# Nanobody mutations against a DinB superfamily protein

The target is a DinB superfamily protein from Flavobacteriales: MNSTIILQHLNETRRRSILLWKSVPEEHLLWRPDTEAMNFLEIVRHVVGADHGWLKILQGENMRNYSSPFTNRAFSTVEDELKFAAPFRAEFLDYIQNLQGQELLKKDLAHPGVAELKIRGEYILRTAYHEAVHAGQFLNYMRQLNIDRPNIWD

The starting nanobody, numbered sequentially along its chain: QVQLQESGGGLVQAGGSLRLSCAASGRTSIIYEMGWFRQAPGKEREFVATVILSKGTTVYADFVKGRFTLSRDNAKNMVYLQMNSLKPEDTAVYYCGAILKYEGKDIPGDVDYWGQGTQVTVSS

All structures and binding outcomes here are computational predictions, and none has been measured.

## G109->Y

With G109->Y, the modelled complex seems more tightly bound. Glycine at this CDR3 position only grazes target M63 and Y66, whereas tyrosine lies against target M63, R64 and P112. Its broad ring probably covers surface that glycine leaves bare. Binder E33 also gains a salt bridge to target R64, and binder S29 a hydrogen bond to target E36. This candidate becomes the parent, the design on which further mutations are made.

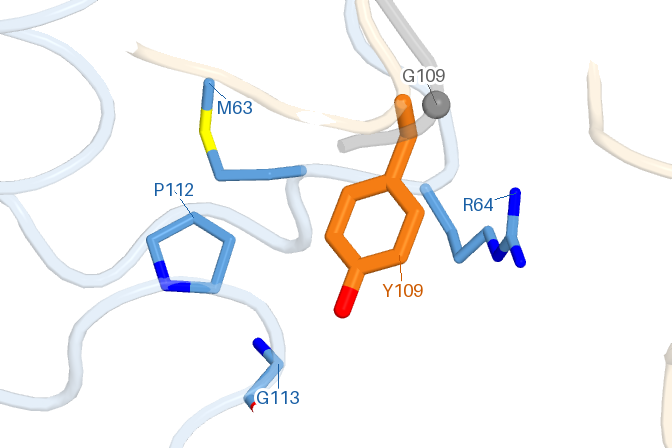
G109->Y beside target M63, R64 and P112, with the old side chain in gray, the new one in orange and target residues in blue. In every panel, a dashed line is a polar contact in that particular model; a bond that most other predictions lack is treated as absent in the text.

## K55->S

Per the model, K55->S probably does not alter affinity. Neither lysine nor serine makes lasting contact with the target from this CDR2 position, which likely explains the indifference. The parent is unchanged.

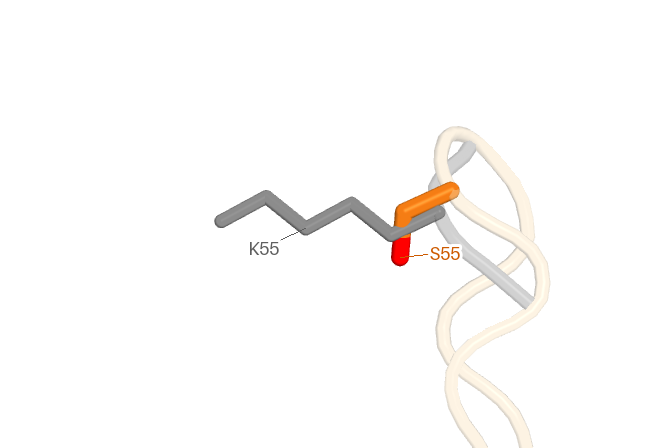
K55->S, with no target residue near enough to draw.

## S29->K

Predicted affinity after S29->K stays about level with the parent's. In CDR1, serine hydrogen-bonds to target E36. Lysine could in principle pair with that acid, but it finds no steady partner. The serine's bond therefore looks dispensable, though the parent retains it.

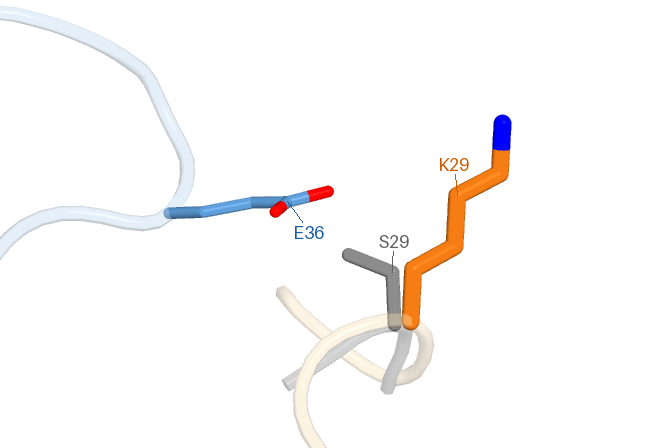
S29->K near target E36.

## Y109->L

Y109->L makes the binder less sticky toward the target in the model. Leucine keeps the tyrosine's contact with target R64 but loses M63 and P112, and the salt bridge from binder E33 disappears. Hydrophobicity alone seems insufficient here without the ring's reach. Tyrosine stays.

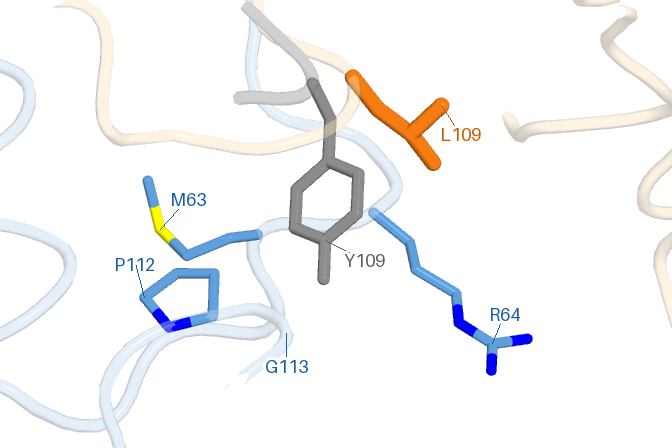
Y109->L among target M63, R64 and P112.

## I30->M/D112->T

The I30->M/D112->T variant is predicted to bind less tightly than the parent. Binder I30, in CDR1, had rested against target E36, while binder D112, in CDR3, had skimmed target T71 and N72. The candidate cannot be placed on the target with confidence, so there are no reliable new contacts to interpret and no way to divide the blame. Both mutations are dropped.

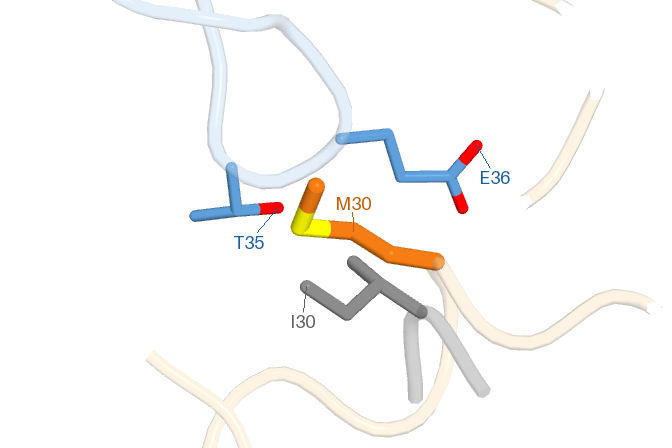
I30->M beside target T35 and E36.

## D110->A

Per the model, D110->A probably enhances recognition of the target. The CDR3 aspartate lay against target Y66, while alanine has no steady contact in this pose. Binder S29, P108 and V111 also lose interactions, so the contacts do not explain the gain. One possibility is that alanine avoids the cost of stripping water from a charge with no partner. This candidate becomes the parent.

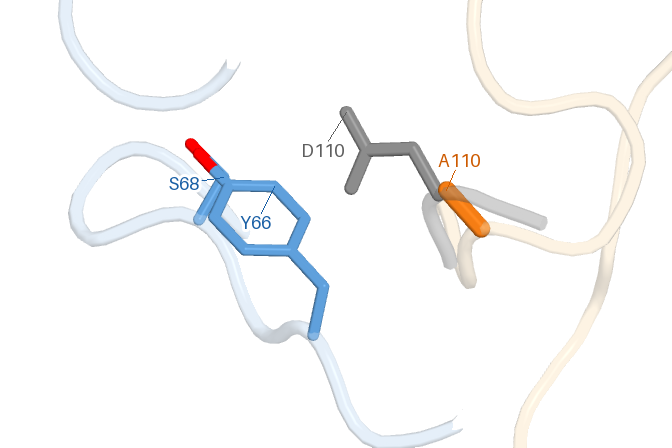
D110->A near target Y66 and S68.

## G104->Y/D106->Y

With G104->Y/D106->Y in CDR3, the predicted complex seems more loosely bound. The backbone of G104 hydrogen-bonded to target H46 and H130. Tyrosine keeps the H46 bond and reaches target E36, A37 and M38, but gives up H130. At binder position 106, contact spreads from target W54 to include A50 and G53.

Meanwhile, binder Y102 loses its hold on target M38 and H46. The added bulk may disrupt the loop's fit despite the new contacts, though neither mutation is tested alone. Neither is kept.

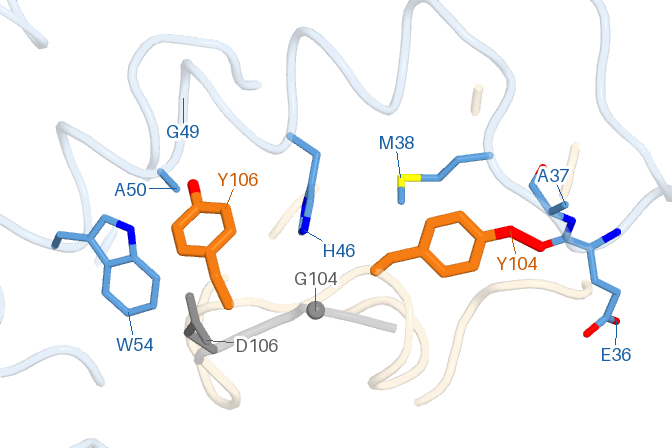
G104->Y/D106->Y among target E36, A37, M38, H46, A50 and W54.

## I30->V/Y32->E

Per the model, I30->V/Y32->E probably boosts affinity. Little changes locally in CDR1: valine touches target E36 as isoleucine did, and binder position 32 has no steady contact before or after. The main differences appear in CDR3, where I107 trades target M63 for W54 and P108 settles against target H111 and P112. The benefit may be indirect and cannot be assigned to either mutation. Both pass into the new parent.

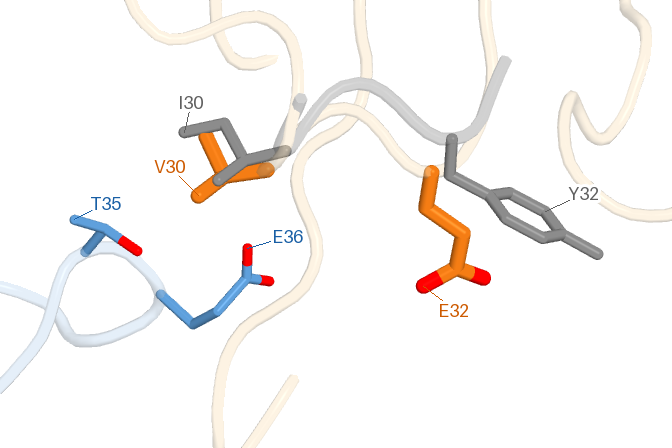
I30->V/Y32->E near target T35 and E36.

## Y109->R

Relative to the parent, computed affinity decreases with Y109->R. Arginine holds none of the tyrosine's contacts with target M63, R64 and P112, and binder E33 again loses its salt bridge. A flexible, positive side chain is probably a poor match for a partly nonpolar patch that already carries an arginine. As with leucine, the result points to the value of the ring, which stays.

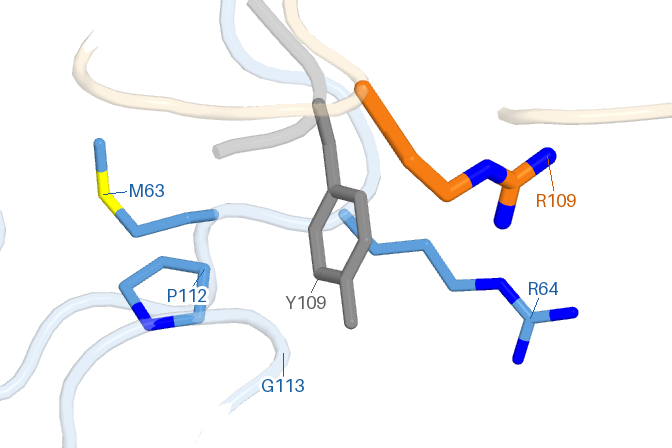
Y109->R beside target M63, R64 and P112.

## I107->H

I107->H leaves the binder less sticky in the prediction. This CDR3 isoleucine nestles against target G53, W54, I57 and Y66. Histidine keeps I57 but otherwise shifts to M63 and P112, and binder Y102, P108 and A110 each lose contact with a target residue. A flat, polar ring seems to suit this hydrophobic site less well than a branched aliphatic chain. The mutation is discarded.

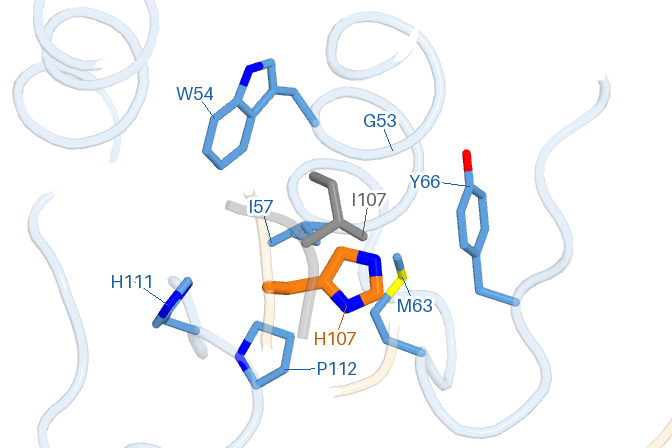
I107->H among target G53, W54, I57, M63, Y66 and P112.

## R27->T/T50->R

The R27->T/T50->R variant is expected to bind far less tightly than the parent. Binder R27, in CDR1, forms a salt bridge with target E42, hydrogen-bonds to the backbone of target T35 and A37, and lies against target R32 despite their like charges. Threonine manages only a brush with R32.

In CDR2, T50 just reached target R64, and its replacement puts another positive charge there. Binder E33 loses its salt bridge to that residue. Both the lost network and the repulsion could contribute, and the pair is rejected.

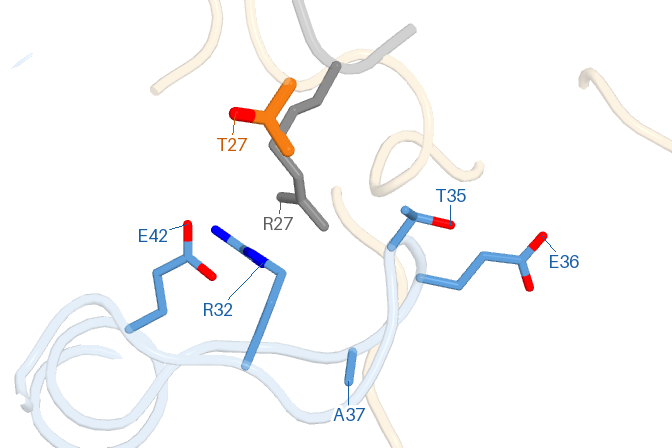
R27->T near target R32, T35, A37 and E42.

## E103->N

Per the model, E103->N probably leaves recognition intact. The CDR3 glutamate makes only glancing contact with target M38, H46, H134 and Q137. Asparagine hydrogen-bonds to H46, as binder D106 now does too, but binder G104 loses its backbone bond to that histidine and D106 leaves target W54. The gains and losses appear to cancel, and the parent stands.

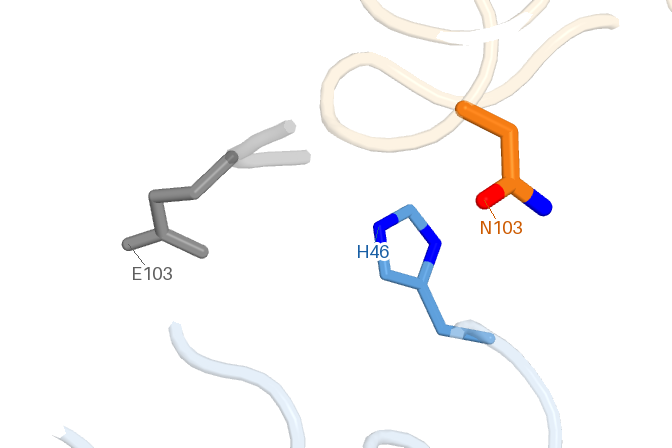
E103->N beside target H46, with the old binder overlaid on the new pose.

## S29->D

With S29->D, the modelled complex seems more loosely bound. In the current parent, serine again hydrogen-bonds to target E36, and aspartate replaces that bond with a nearby like charge. Since lysine lost the same bond without an evident penalty, repulsion is the likelier cause. Serine is retained.

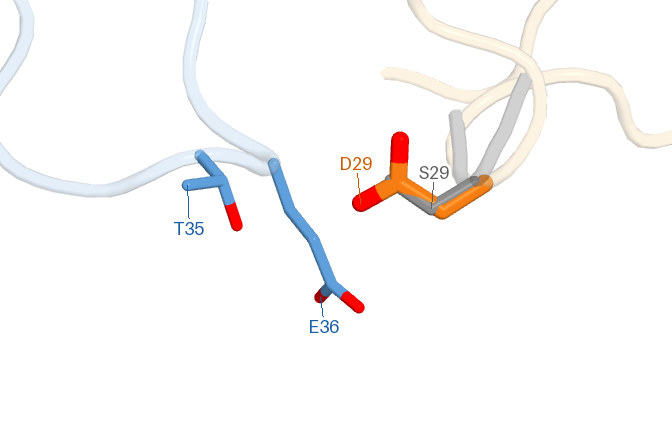
S29->D next to target T35 and E36.

## I107->F

Per the model, I107->F probably lowers affinity sharply. Phenylalanine keeps target G53, W54 and I57 and adds A50 and M63, but loses Y66. Nearby, binder P108 parts from target H111 and binder Y109 from target M63. The ring may be too bulky to fit without displacing its neighbours. Together with histidine, this suggests that shape matters here as well as hydrophobicity. Isoleucine stays.

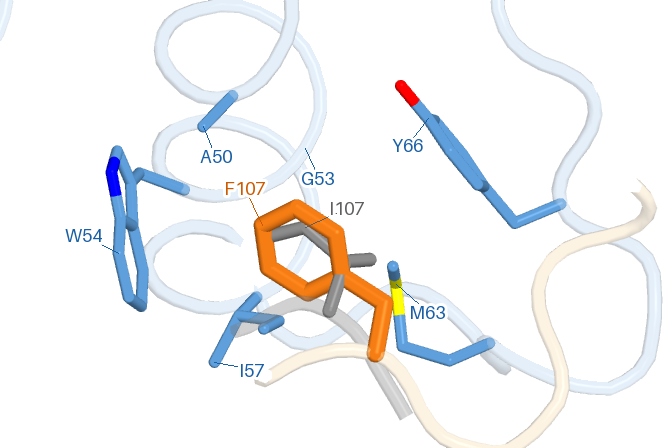
I107->F among target A50, G53, W54, I57, M63 and Y66.

## V111->L

Predicted affinity falls below the parent's after V111->L. The CDR3 valine hardly reaches target T71, while the leucine variant forms a backbone hydrogen bond to it. However, binder I107 loses target I57 and Y66, and framework W114 loses its own hydrogen bond to T71. The longer side chain may shift the loop, costing more than the new bond returns. It is not adopted.

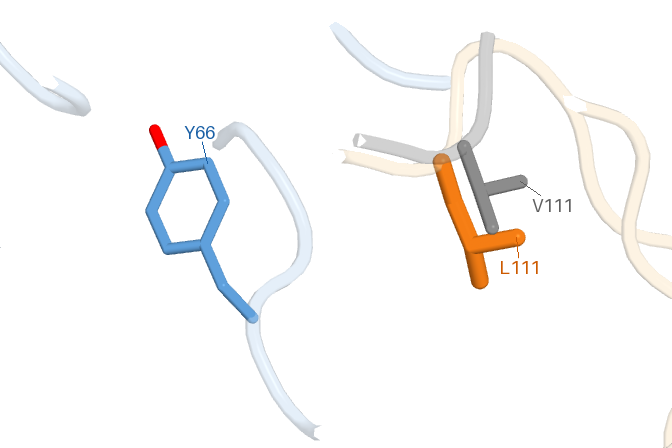
V111->L near target Y66.

## R27->K

R27->K makes the binder much less sticky in the model. Lysine preserves the charge, the contact with target R32 and the hydrogen bond to the A37 backbone, yet loses the T35 bond and the E42 salt bridge. Arginine's flat guanidinium group can donate hydrogen bonds in several directions at once, which probably lets it join these partners. The loss of R27 could thus account for much of the earlier R27->T/T50->R result. Arginine remains.

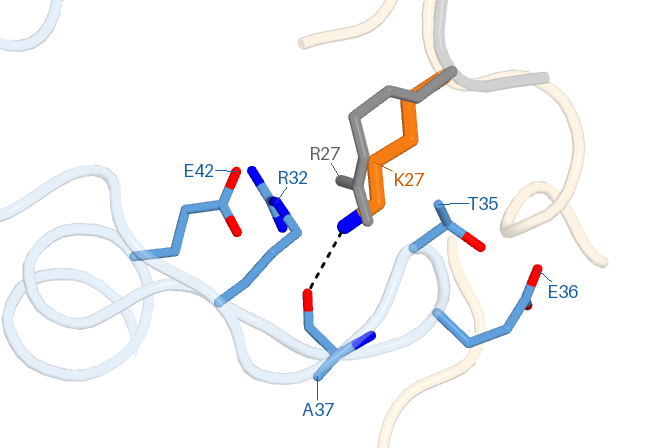
R27->K among target R32, T35, A37 and E42.

## Y102->R

The Y102->R variant is predicted to bind about as tightly as the parent. Tyrosine in CDR3 rests against target M38 and H46, whereas arginine only grazes H46. The contacts do not explain why this costs so little, but the ring appears less important here than at binder position 109. The parent is unchanged.

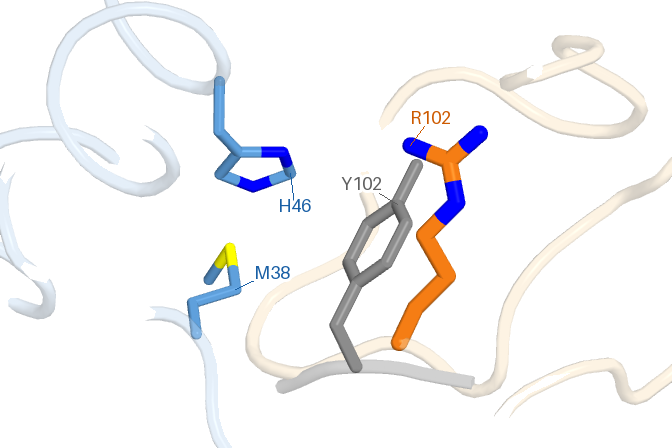
Y102->R beside target M38 and H46.

## Y102->E/I107->V

Per the model, Y102->E/I107->V probably impairs recognition. Glutamate still touches target M38 and now hydrogen-bonds to H46. The shorter valine keeps target I57 and Y66 and picks up M63, but loses G53 and W54. Underfilling that site would fit the sensitivity of binder position 107, although the glutamate cannot be ruled out as a cause. Neither mutation is kept.

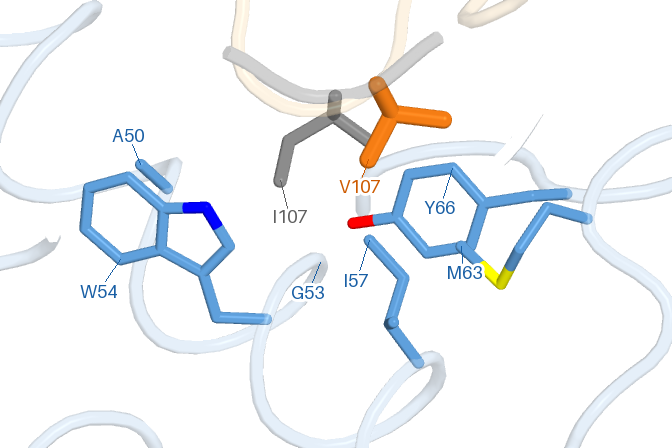
I107->V among target G53, W54, I57, M63 and Y66.

## What this target wants from a binder

The best design overall carries I30->V/Y32->E/G109->Y/D110->A. It is predicted to bind far better than the starting nanobody, with moderate confidence in the modelled interface.

Its sequence is: QVQLQESGGGLVQAGGSLRLSCAASGRTSVIEEMGWFRQAPGKEREFVATVILSKGTTVYADFVKGRFTLSRDNAKNMVYLQMNSLKPEDTAVYYCGAILKYEGKDIPYAVDYWGQGTQVTVSS

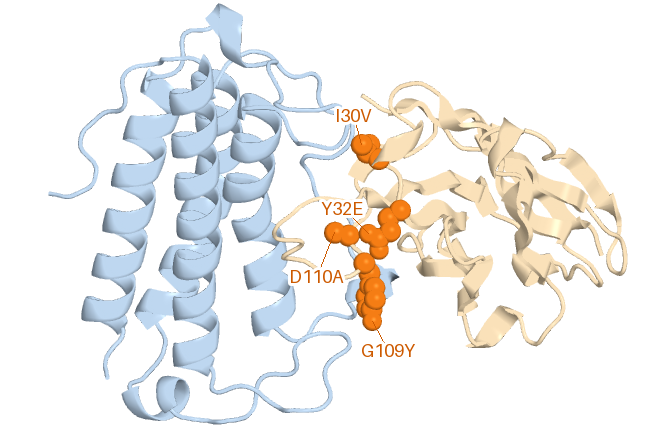
The whole final complex, with the target in pale blue, the binder in pale orange and side chains that differ from the start as orange spheres.

The predictions favor arginine at binder position 27, linking target E42 with the backbone of T35 and A37. In CDR3, they favor isoleucine at 107 for the hydrophobic surface of target G53, W54, I57 and Y66, and tyrosine at 109 to span target M63, R64 and P112. Small, uncharged alanine is preferred over aspartate at 110, and valine over leucine at 111. V30 and E32 are supported only as a pair.

Other binder contacts in the final model include the G104 backbone with target H46 and H130, E33 with target R64, P108 with target H111 and P112, and W114 with target T71 and N72. Binder positions 55, 102 and 103 tolerate the single substitutions tried.

The predictions argue against replacing binder R27 even with lysine, placing an acid at 29 beside target E36, putting a ring at 107, or adding tyrosines at 104 and 106 together. They favor side chains that fit their own site while leaving the neighbouring contacts in place.